# Shaping a minibinder for adenylyl-sulfate kinase

The target is adenylyl-sulfate kinase from Synechococcus sp., an enzyme of sulfate metabolism. Its binding site here is mostly helical, with adjoining strands and a loop, and mixes nonpolar and charged side chains.

Target sequence: MGRRGVTVWFTGLSGAGKTTLSCGVAQQLQALGLPVEVLDGDLVRQHLSKELGFSRADRDENVRRIGFVAEMLTRHGVIVLVSAISPYRATRQEVRQQIGNFIEVFVDAPLEVCEQRDVKGLYRKARAGLIRHFTGIDDPYEPPEYPEVVCKTAEQSISECIDLVMQSLRSHGYLQ

Starting binder, 64 residues: DLVAIFRRIFIAFFRENGVDASEENELRLYRKDGKLILVAILPDGKIIERPITEEQFFRLFRQQ

Folding the sequences together gives this model.
Amino acid sequence: MGRRGVTVWFTGLSGAGKTTLSCGVAQQLQALGLPVEVLDGDLVRQHLSKELGFSRADRDENVRRIGFVAEMLTRHGVIVLVSAISPYRATRQEVRQQIGNFIEVFVDAPLEVCEQRDVKGLYRKARAGLIRHFTGIDDPYEPPEYPEVVCKTAEQSISECIDLVMQSLRSHGYLQ
Amino acid sequence: DLVAIFRRIFIAFFRENGVDASEENELRLYRKDGKLILVAILPDGKIIERPITEEQFFRLFRQQ
């Protein structure tokens, strides 16, 4: 019987710390010899979903495509680390149910903190009207109601947040 | 990371199916009827779509 896979889905605002956290978790899982793959939503858009825009329908379709891939890999014993804003609760719930073996990580940083970080200058451009449909500015972000993990990146170190995710994987039986 | 692996699988899959695809092509992925559909956009603008089975995907995935 092969190892059970799991999808760890990091959701939160741009600049909240999703990619940093998912990569840190990946490093710890790799050190344990586990089959881990990182699926970065920005790279998916850039290289595999370039035709999708930022309407609600297109954001949901992108999330569903990521979820489909994650489900397939999870069934084959892979630990899949997804980092994607994924702003809408209904679609996150849909992919959670489809995947089954699922840990939702809410990467929780206040909008003000994400704007002060302003990685890549995107918030400045959004506030100036140069980018439209920007989640947190023009478009809503719906926080998870019952995430398995909450990482408050404005208050906790990256190391503490990684430890919370690893503890959740362990307590749910995915590291055995 | 996984995106790079997918792009290499796409190229290998298309070449096995007689389509001359490379990293210079725009590649897309979508879902239809429970299947992954791989798309290559050729330099002349021609759009080639091919379904890939789970078995075919994981055969190529293991080669990475």
């Amino acid at each position: 019987m092969g190892r059970r896979g799991v999808t760890v889905w990091f959701t939160g605002l741009s600049g909240a710390g999703k990619t940093t956290l998912s990569c840190g978790v990946a490093q710890q899982l790799q050190a344990l010899g586990l089959p881990v793959e990182v699926l970065d939503g920005d790279l998916v858009r850039q290289h595999l979903s370039k035709e999708l825009g930022f309407s609600r329908a297109d954001r949901d379709e992108n999330v569903r495509r990521i979820g489909f891939v994650a489900e397939m890999l999870t069934r084959h014993g892979v630990i899949v680390l997804v980092s994607a804003i994924s702003p809408y609760r209904a679609t996150r719930q849909e992919v959670r149910q489809q995947i089954g073996n699922f840990i939702e990580v809410f990467v929780d940083a206040p909008l003000e903190v994400c704007e002060q970080r302003d990685v890549k200058g995107l918030y400045r451009k959004a506030r100036a009207g140069l980018i439209r449909h920007f989640t947190g500015i023009d478009d809503p972000y719906e926080p998870p109601e019952y995430p398995e993990v909450v990482c408050k990146t404005a208050e906790q170190s990256i190391s503490e947040c990684i430890d919370l995710v690893m503890q959740s994987l362990r307590s749910h039986g995915y590291l055995q | 990371d996984l995106v790079a692996i997918f792009r290499r699988i796409f190229i290998a899959f298309f070449r096995e199916n007689g389509v001359d695809a490379s990293e210079e092509n725009e590649l897309r992925l979508y879902r239809k009827d429970g299947k992954l559909i791989l798309v290559a956009i050729l330099p002349d603008g021609k759009i080639i779509e091919r379904p890939i089975t789970e078995e075919q995907f994981f055969r190529l995935f293991r080669q990475q």

All structures and binding outcomes here come from computation, not experiment. Each trial makes replacements in the baseline, the best design so far, and they carry forward only if they improve on it.

## The binder's N-terminus, first strand and flanking helices

What does D1->A do? It is expected to hurt, so the baseline stands. The aspartate only grazes target E37, V38 and L43, and alanine grazes V38 alone. Such faint contacts do not readily explain the setback.

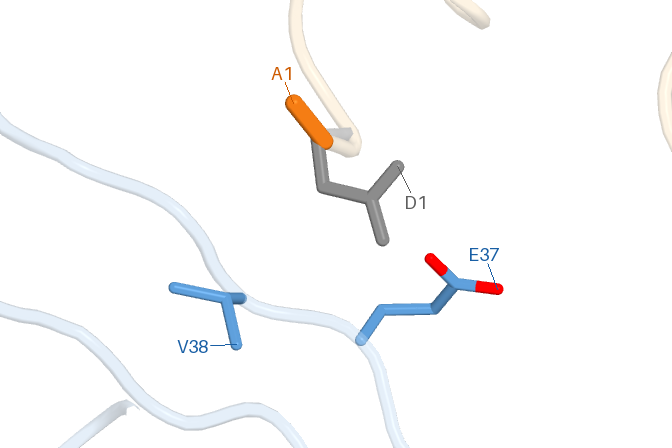
D1->A near target E37 and V38, with the old side chain gray, the new one orange and target residues blue. Here and below, any dashes link polar atoms that lie close in one sampled model; the description keeps to bonds found in a majority of the models.

How does R31->P + F58->M + F61->Y fare? The combination is expected to help and becomes the baseline. In the first strand, proline gives up a salt bridge to target E61 and contact with R64, resting against R65 and F68.

In the second helix, methionine keeps target L73 and H76 but loses M72. Tyrosine keeps the ring's contacts with target E37 and L73, reaches V78 and adds a hydrogen bond to E37. Binder R62 also gains a hydrogen bond to target H76. No single replacement can take the credit.

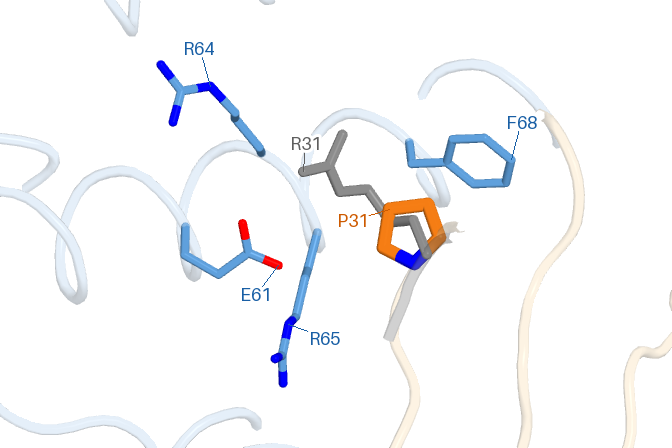
R31->P beside target E61, R64, R65 and F68.

What about L29->Q + Y30->K + Y61->L? This set is expected to hurt badly and is dropped. Glutamine preserves the backbone hydrogen bonds to target L48 and R65 but loses leucine's nonpolar contact with L48. Lysine only brushes target R65, where tyrosine lies against it. Leucine at 61 loses target E37 and V78 and scarcely reaches L73. Looser contact in both regions probably contributes.

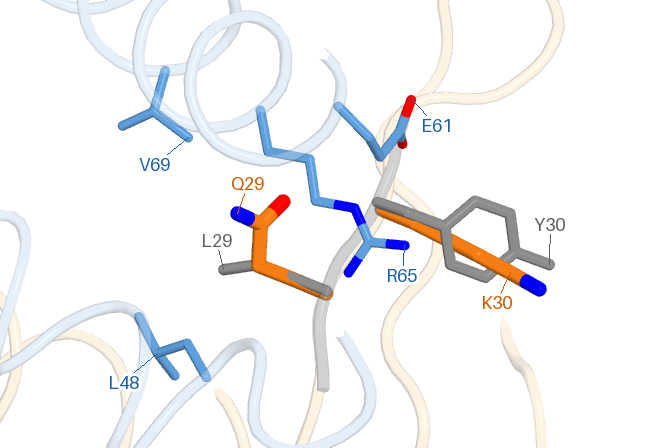
L29->Q + Y30->K with target L48, E61, R65 and V69.

Where does R7->K + P31->R + E54->S lead? Together they are expected to hurt, leaving the baseline unchanged. Lysine hydrogen-bonds to target H47. Arginine at 31 recovers the salt bridge to target E61 but sits near the like-charged R64. Serine trades the salt bridge with target R75 for a hydrogen bond and loses the bond to H76. Binder R28 also loses its bridge to target E51, so the losses may outweigh the restored charge pair.

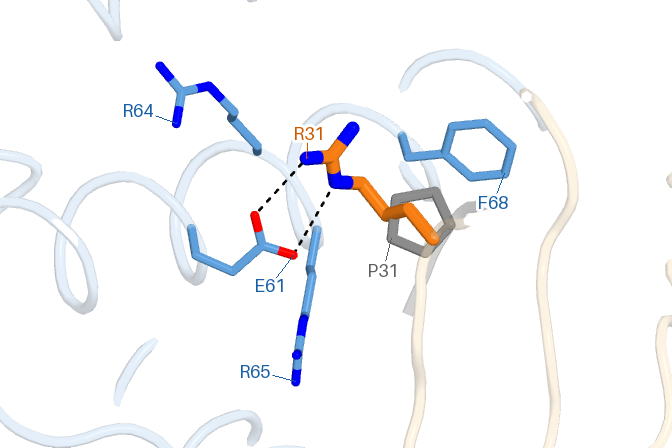
P31->R among target E61, R64, R65 and F68.

What happens with R28->H + L29->K + Y30->S? These replacements are expected to hurt greatly, and none is kept. Histidine makes a hydrogen bond to target E51 in place of a salt bridge, lysine lies against F68, and serine finds no lasting partner. The backbone hydrogen bonds to target L48 and R65 pass from binder position 29 to L27, while binder P31 loses its contacts. The strand appears to slip by two residues.

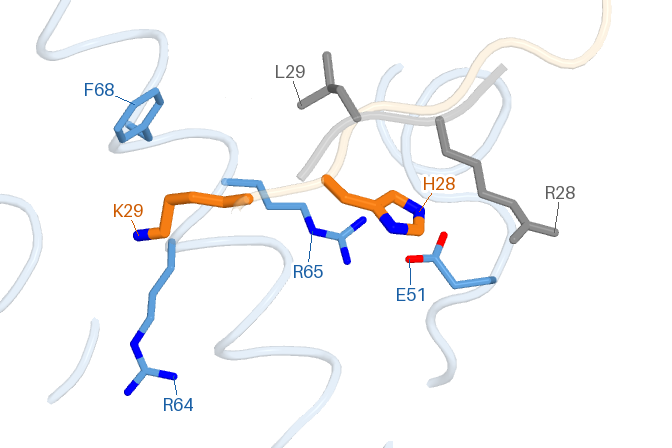
R28->H + L29->K near target E51, R64, R65 and F68, with the old binder laid onto the new pose.

## The target's nonpolar face and its rim

How does F6->L compare? It is expected to help, and the baseline takes it on. This first-helix position touches target L48 and V69 with either side chain. Binder L29 shifts from target L48 to R65 and V69. The smaller leucine may fit this nonpolar patch more comfortably than a rigid ring, though the contacts alone do not settle that.

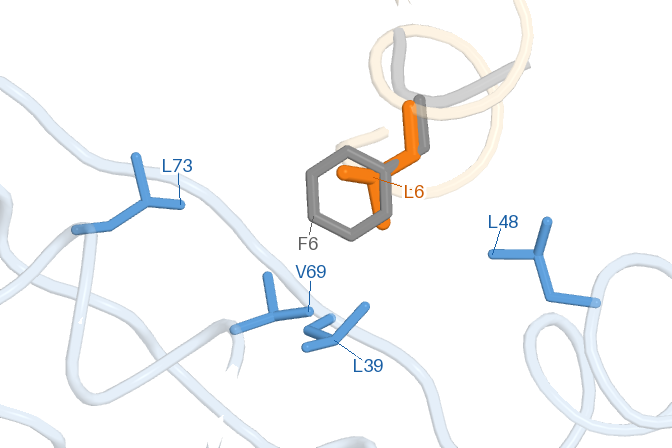
F6->L amid target L39, L48, V69 and L73.

What follows from L36->W + E54->K + R62->S? The trio is expected to hurt severely and is set aside. In the second strand, tryptophan extends leucine's contact with target F68 to V69 and M72. Lysine, however, puts a positive charge beside target R75, where glutamate forms a salt bridge. Positions 54 and 62 both lose their hydrogen bonds to target H76. Repulsion is a plausible cause, although the added bulk may also matter.

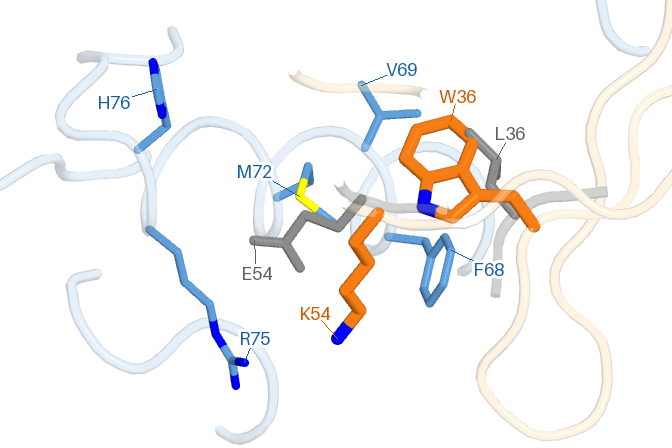
E54->K + L36->W beside target F68, V69, M72, R75 and H76.

What is the effect of Y61->K? It is expected to make little difference, so tyrosine stays. Lysine still touches target E37 and L73 and forms a salt bridge with E37. That may offset losing target V78 and the hydrogen bond from binder R62 to target H76.

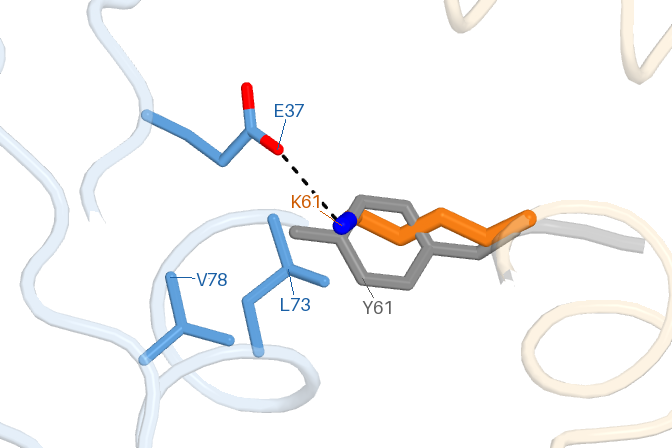
Y61->K facing target E37, L73 and V78.

And Y61->N? Asparagine is expected to hurt and is not adopted. It holds none of tyrosine's contacts with target E37, L73 and V78, and binder R62 again loses its hydrogen bond. Comparison with lysine suggests that a polar side chain here also needs reach.

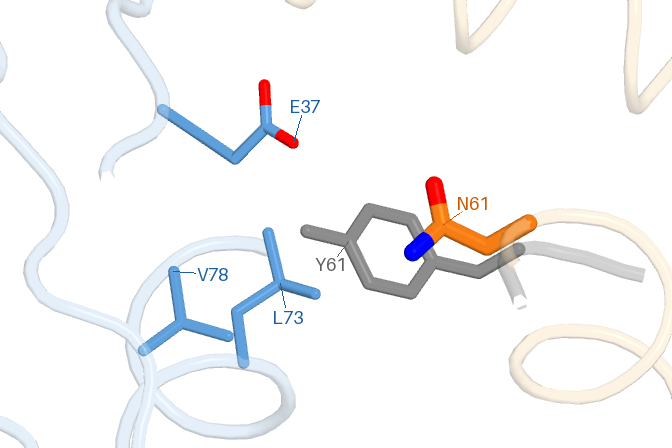
Y61->N with target E37, L73 and V78.

## The binder's first helix and its surroundings

How does V3->W + R28->K + Y61->I turn out? It is expected to hurt a great deal, and the baseline holds. Tryptophan keeps valine's contacts with target L43, V44, H47 and L48, adds L39, D40, I66 and V69, and hydrogen-bonds to the D40 backbone. Yet binder L6 loses target L48 and V69, and binder L2 loses target L73, suggesting that the large ring crowds its neighbours. Lysine also lacks the salt bridge to target E51, and isoleucine falls out of contact, so the cause may be shared.

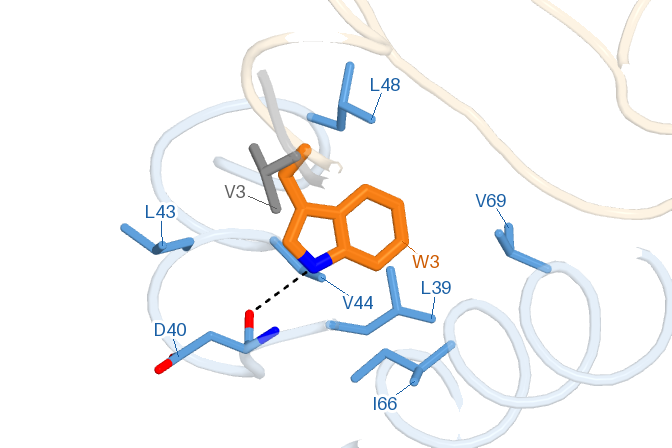
V3->W among target L39, D40, L43, V44, L48, I66 and V69.

What does L2->I bring? This replacement is expected to hurt, so leucine remains. Both isomers touch target E37, L39 and L73 and make a backbone hydrogen bond with V38. Binder D1 gains a hydrogen bond to the backbone of target D40 but approaches its negative charge, while binder R7 loses its bond to the backbone of target H47. Branching near the backbone may make isoleucine a poorer fit in this helix.

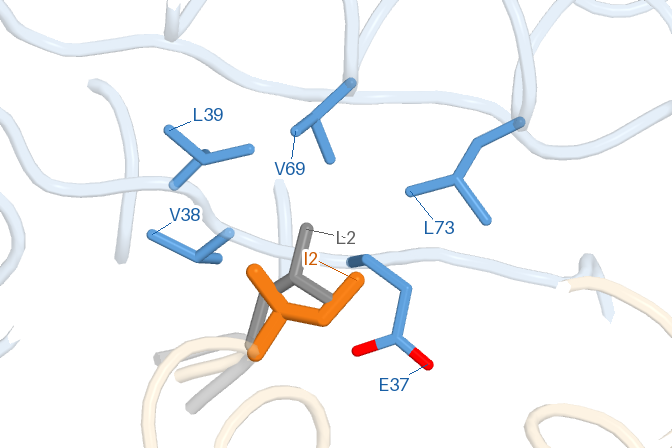
L2->I beside target E37, V38, L39, V69 and L73.

What comes of V3->S + R7->K + E54->F? The set is expected to hurt sharply and is discarded. Serine retains target L43 and H47 but loses the nonpolar V44 and L48. Lysine touches target H47 without arginine's hydrogen bond. Phenylalanine lies against target F68, M72 and R75 but cannot reproduce glutamate's polar bonds to R75 and H76. Any of these losses could matter.

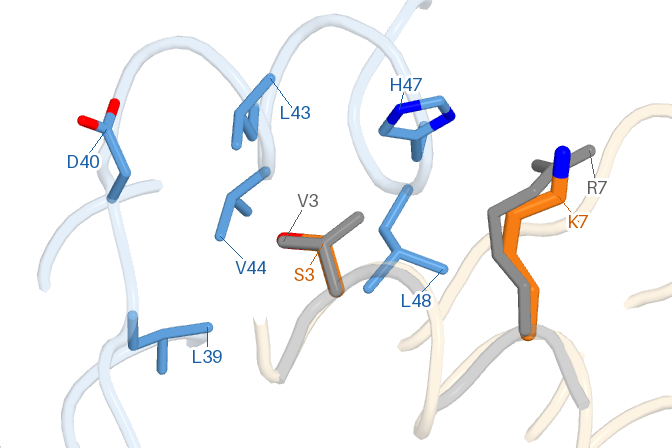
V3->S + R7->K near target L39, D40, L43, V44, H47 and L48.

How about R7->Q + R28->N + R62->T? These are expected to hurt, and the arginines stay. Glutamine still touches target H47 but loses the bond to its backbone. Asparagine meets target L48 instead of pairing with E51, and threonine loses H76. The shorter, neutral side chains seem unable to maintain these polar links.

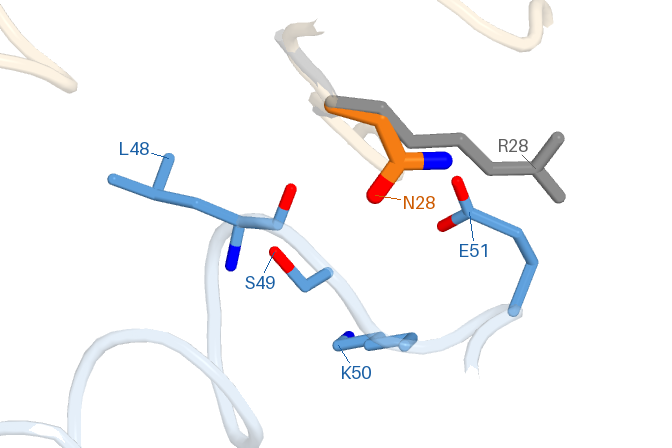
R28->N with target L48, S49, K50 and E51.

What does F10->Q change? It is expected to help slightly and joins the baseline. Phenylalanine rests against target L48, whereas glutamine only skims it. Binder L29 also loses its contacts with target R65 and V69, including the hydrogen bond to R65. These losses do not explain the small gain.

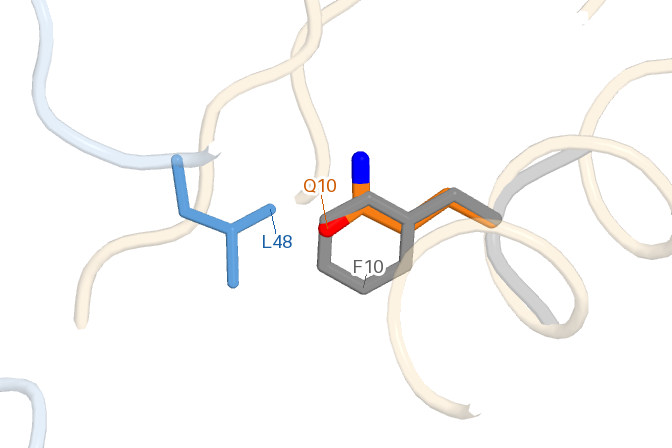
F10->Q beside target L48.

## The interface as a whole

The best design carries F6->L + F10->Q + R31->P + F58->M + F61->Y and is predicted to bind far better than the start, with a confidently modelled interface.

Final sequence: DLVAILRRIQIAFFRENGVDASEENELRLYPKDGKLILVAILPDGKIIERPITEEQFMRLYRQQ

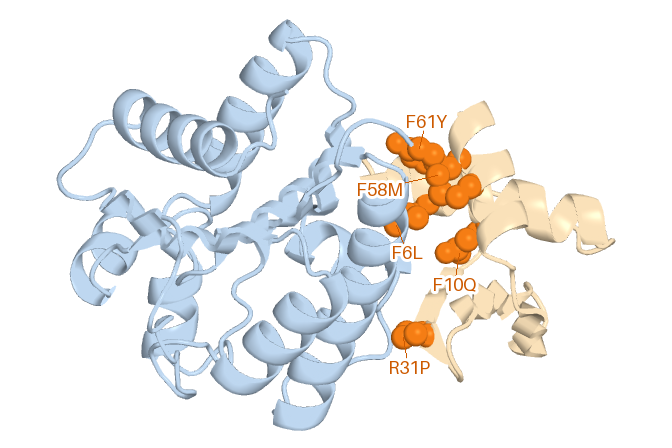
The final complex, with the target pale blue, the binder pale orange and side chains that differ from the start as orange spheres.

The predictions favor modest nonpolar side chains on the first helix: binder L2, V3 and L6 cover the patch around target L39, V44, L48 and V69. Leucine is preferred to isoleucine at 2 and to phenylalanine at 6, and position 10 needs no ring. Along the first strand they favor R28, paired with target E51, followed by L29, Y30 and P31, though these are tested only in combinations.

Binder L36, F57 and M58 supply nonpolar cover for target F68, M72 and L73. Position 61 suits a long side chain with a polar tip, tyrosine or lysine, that reaches target E37 and L73. At the rim, the favored designs keep acidic E54 opposite target R75, and arginines at 7 and 62 near target H47 and H76.

The predictions argue against a short side chain at 61. With the weaker evidence of grouped replacements, they also discourage a bulky or polar residue at 3, polar residues at 29 and a positive charge at 54.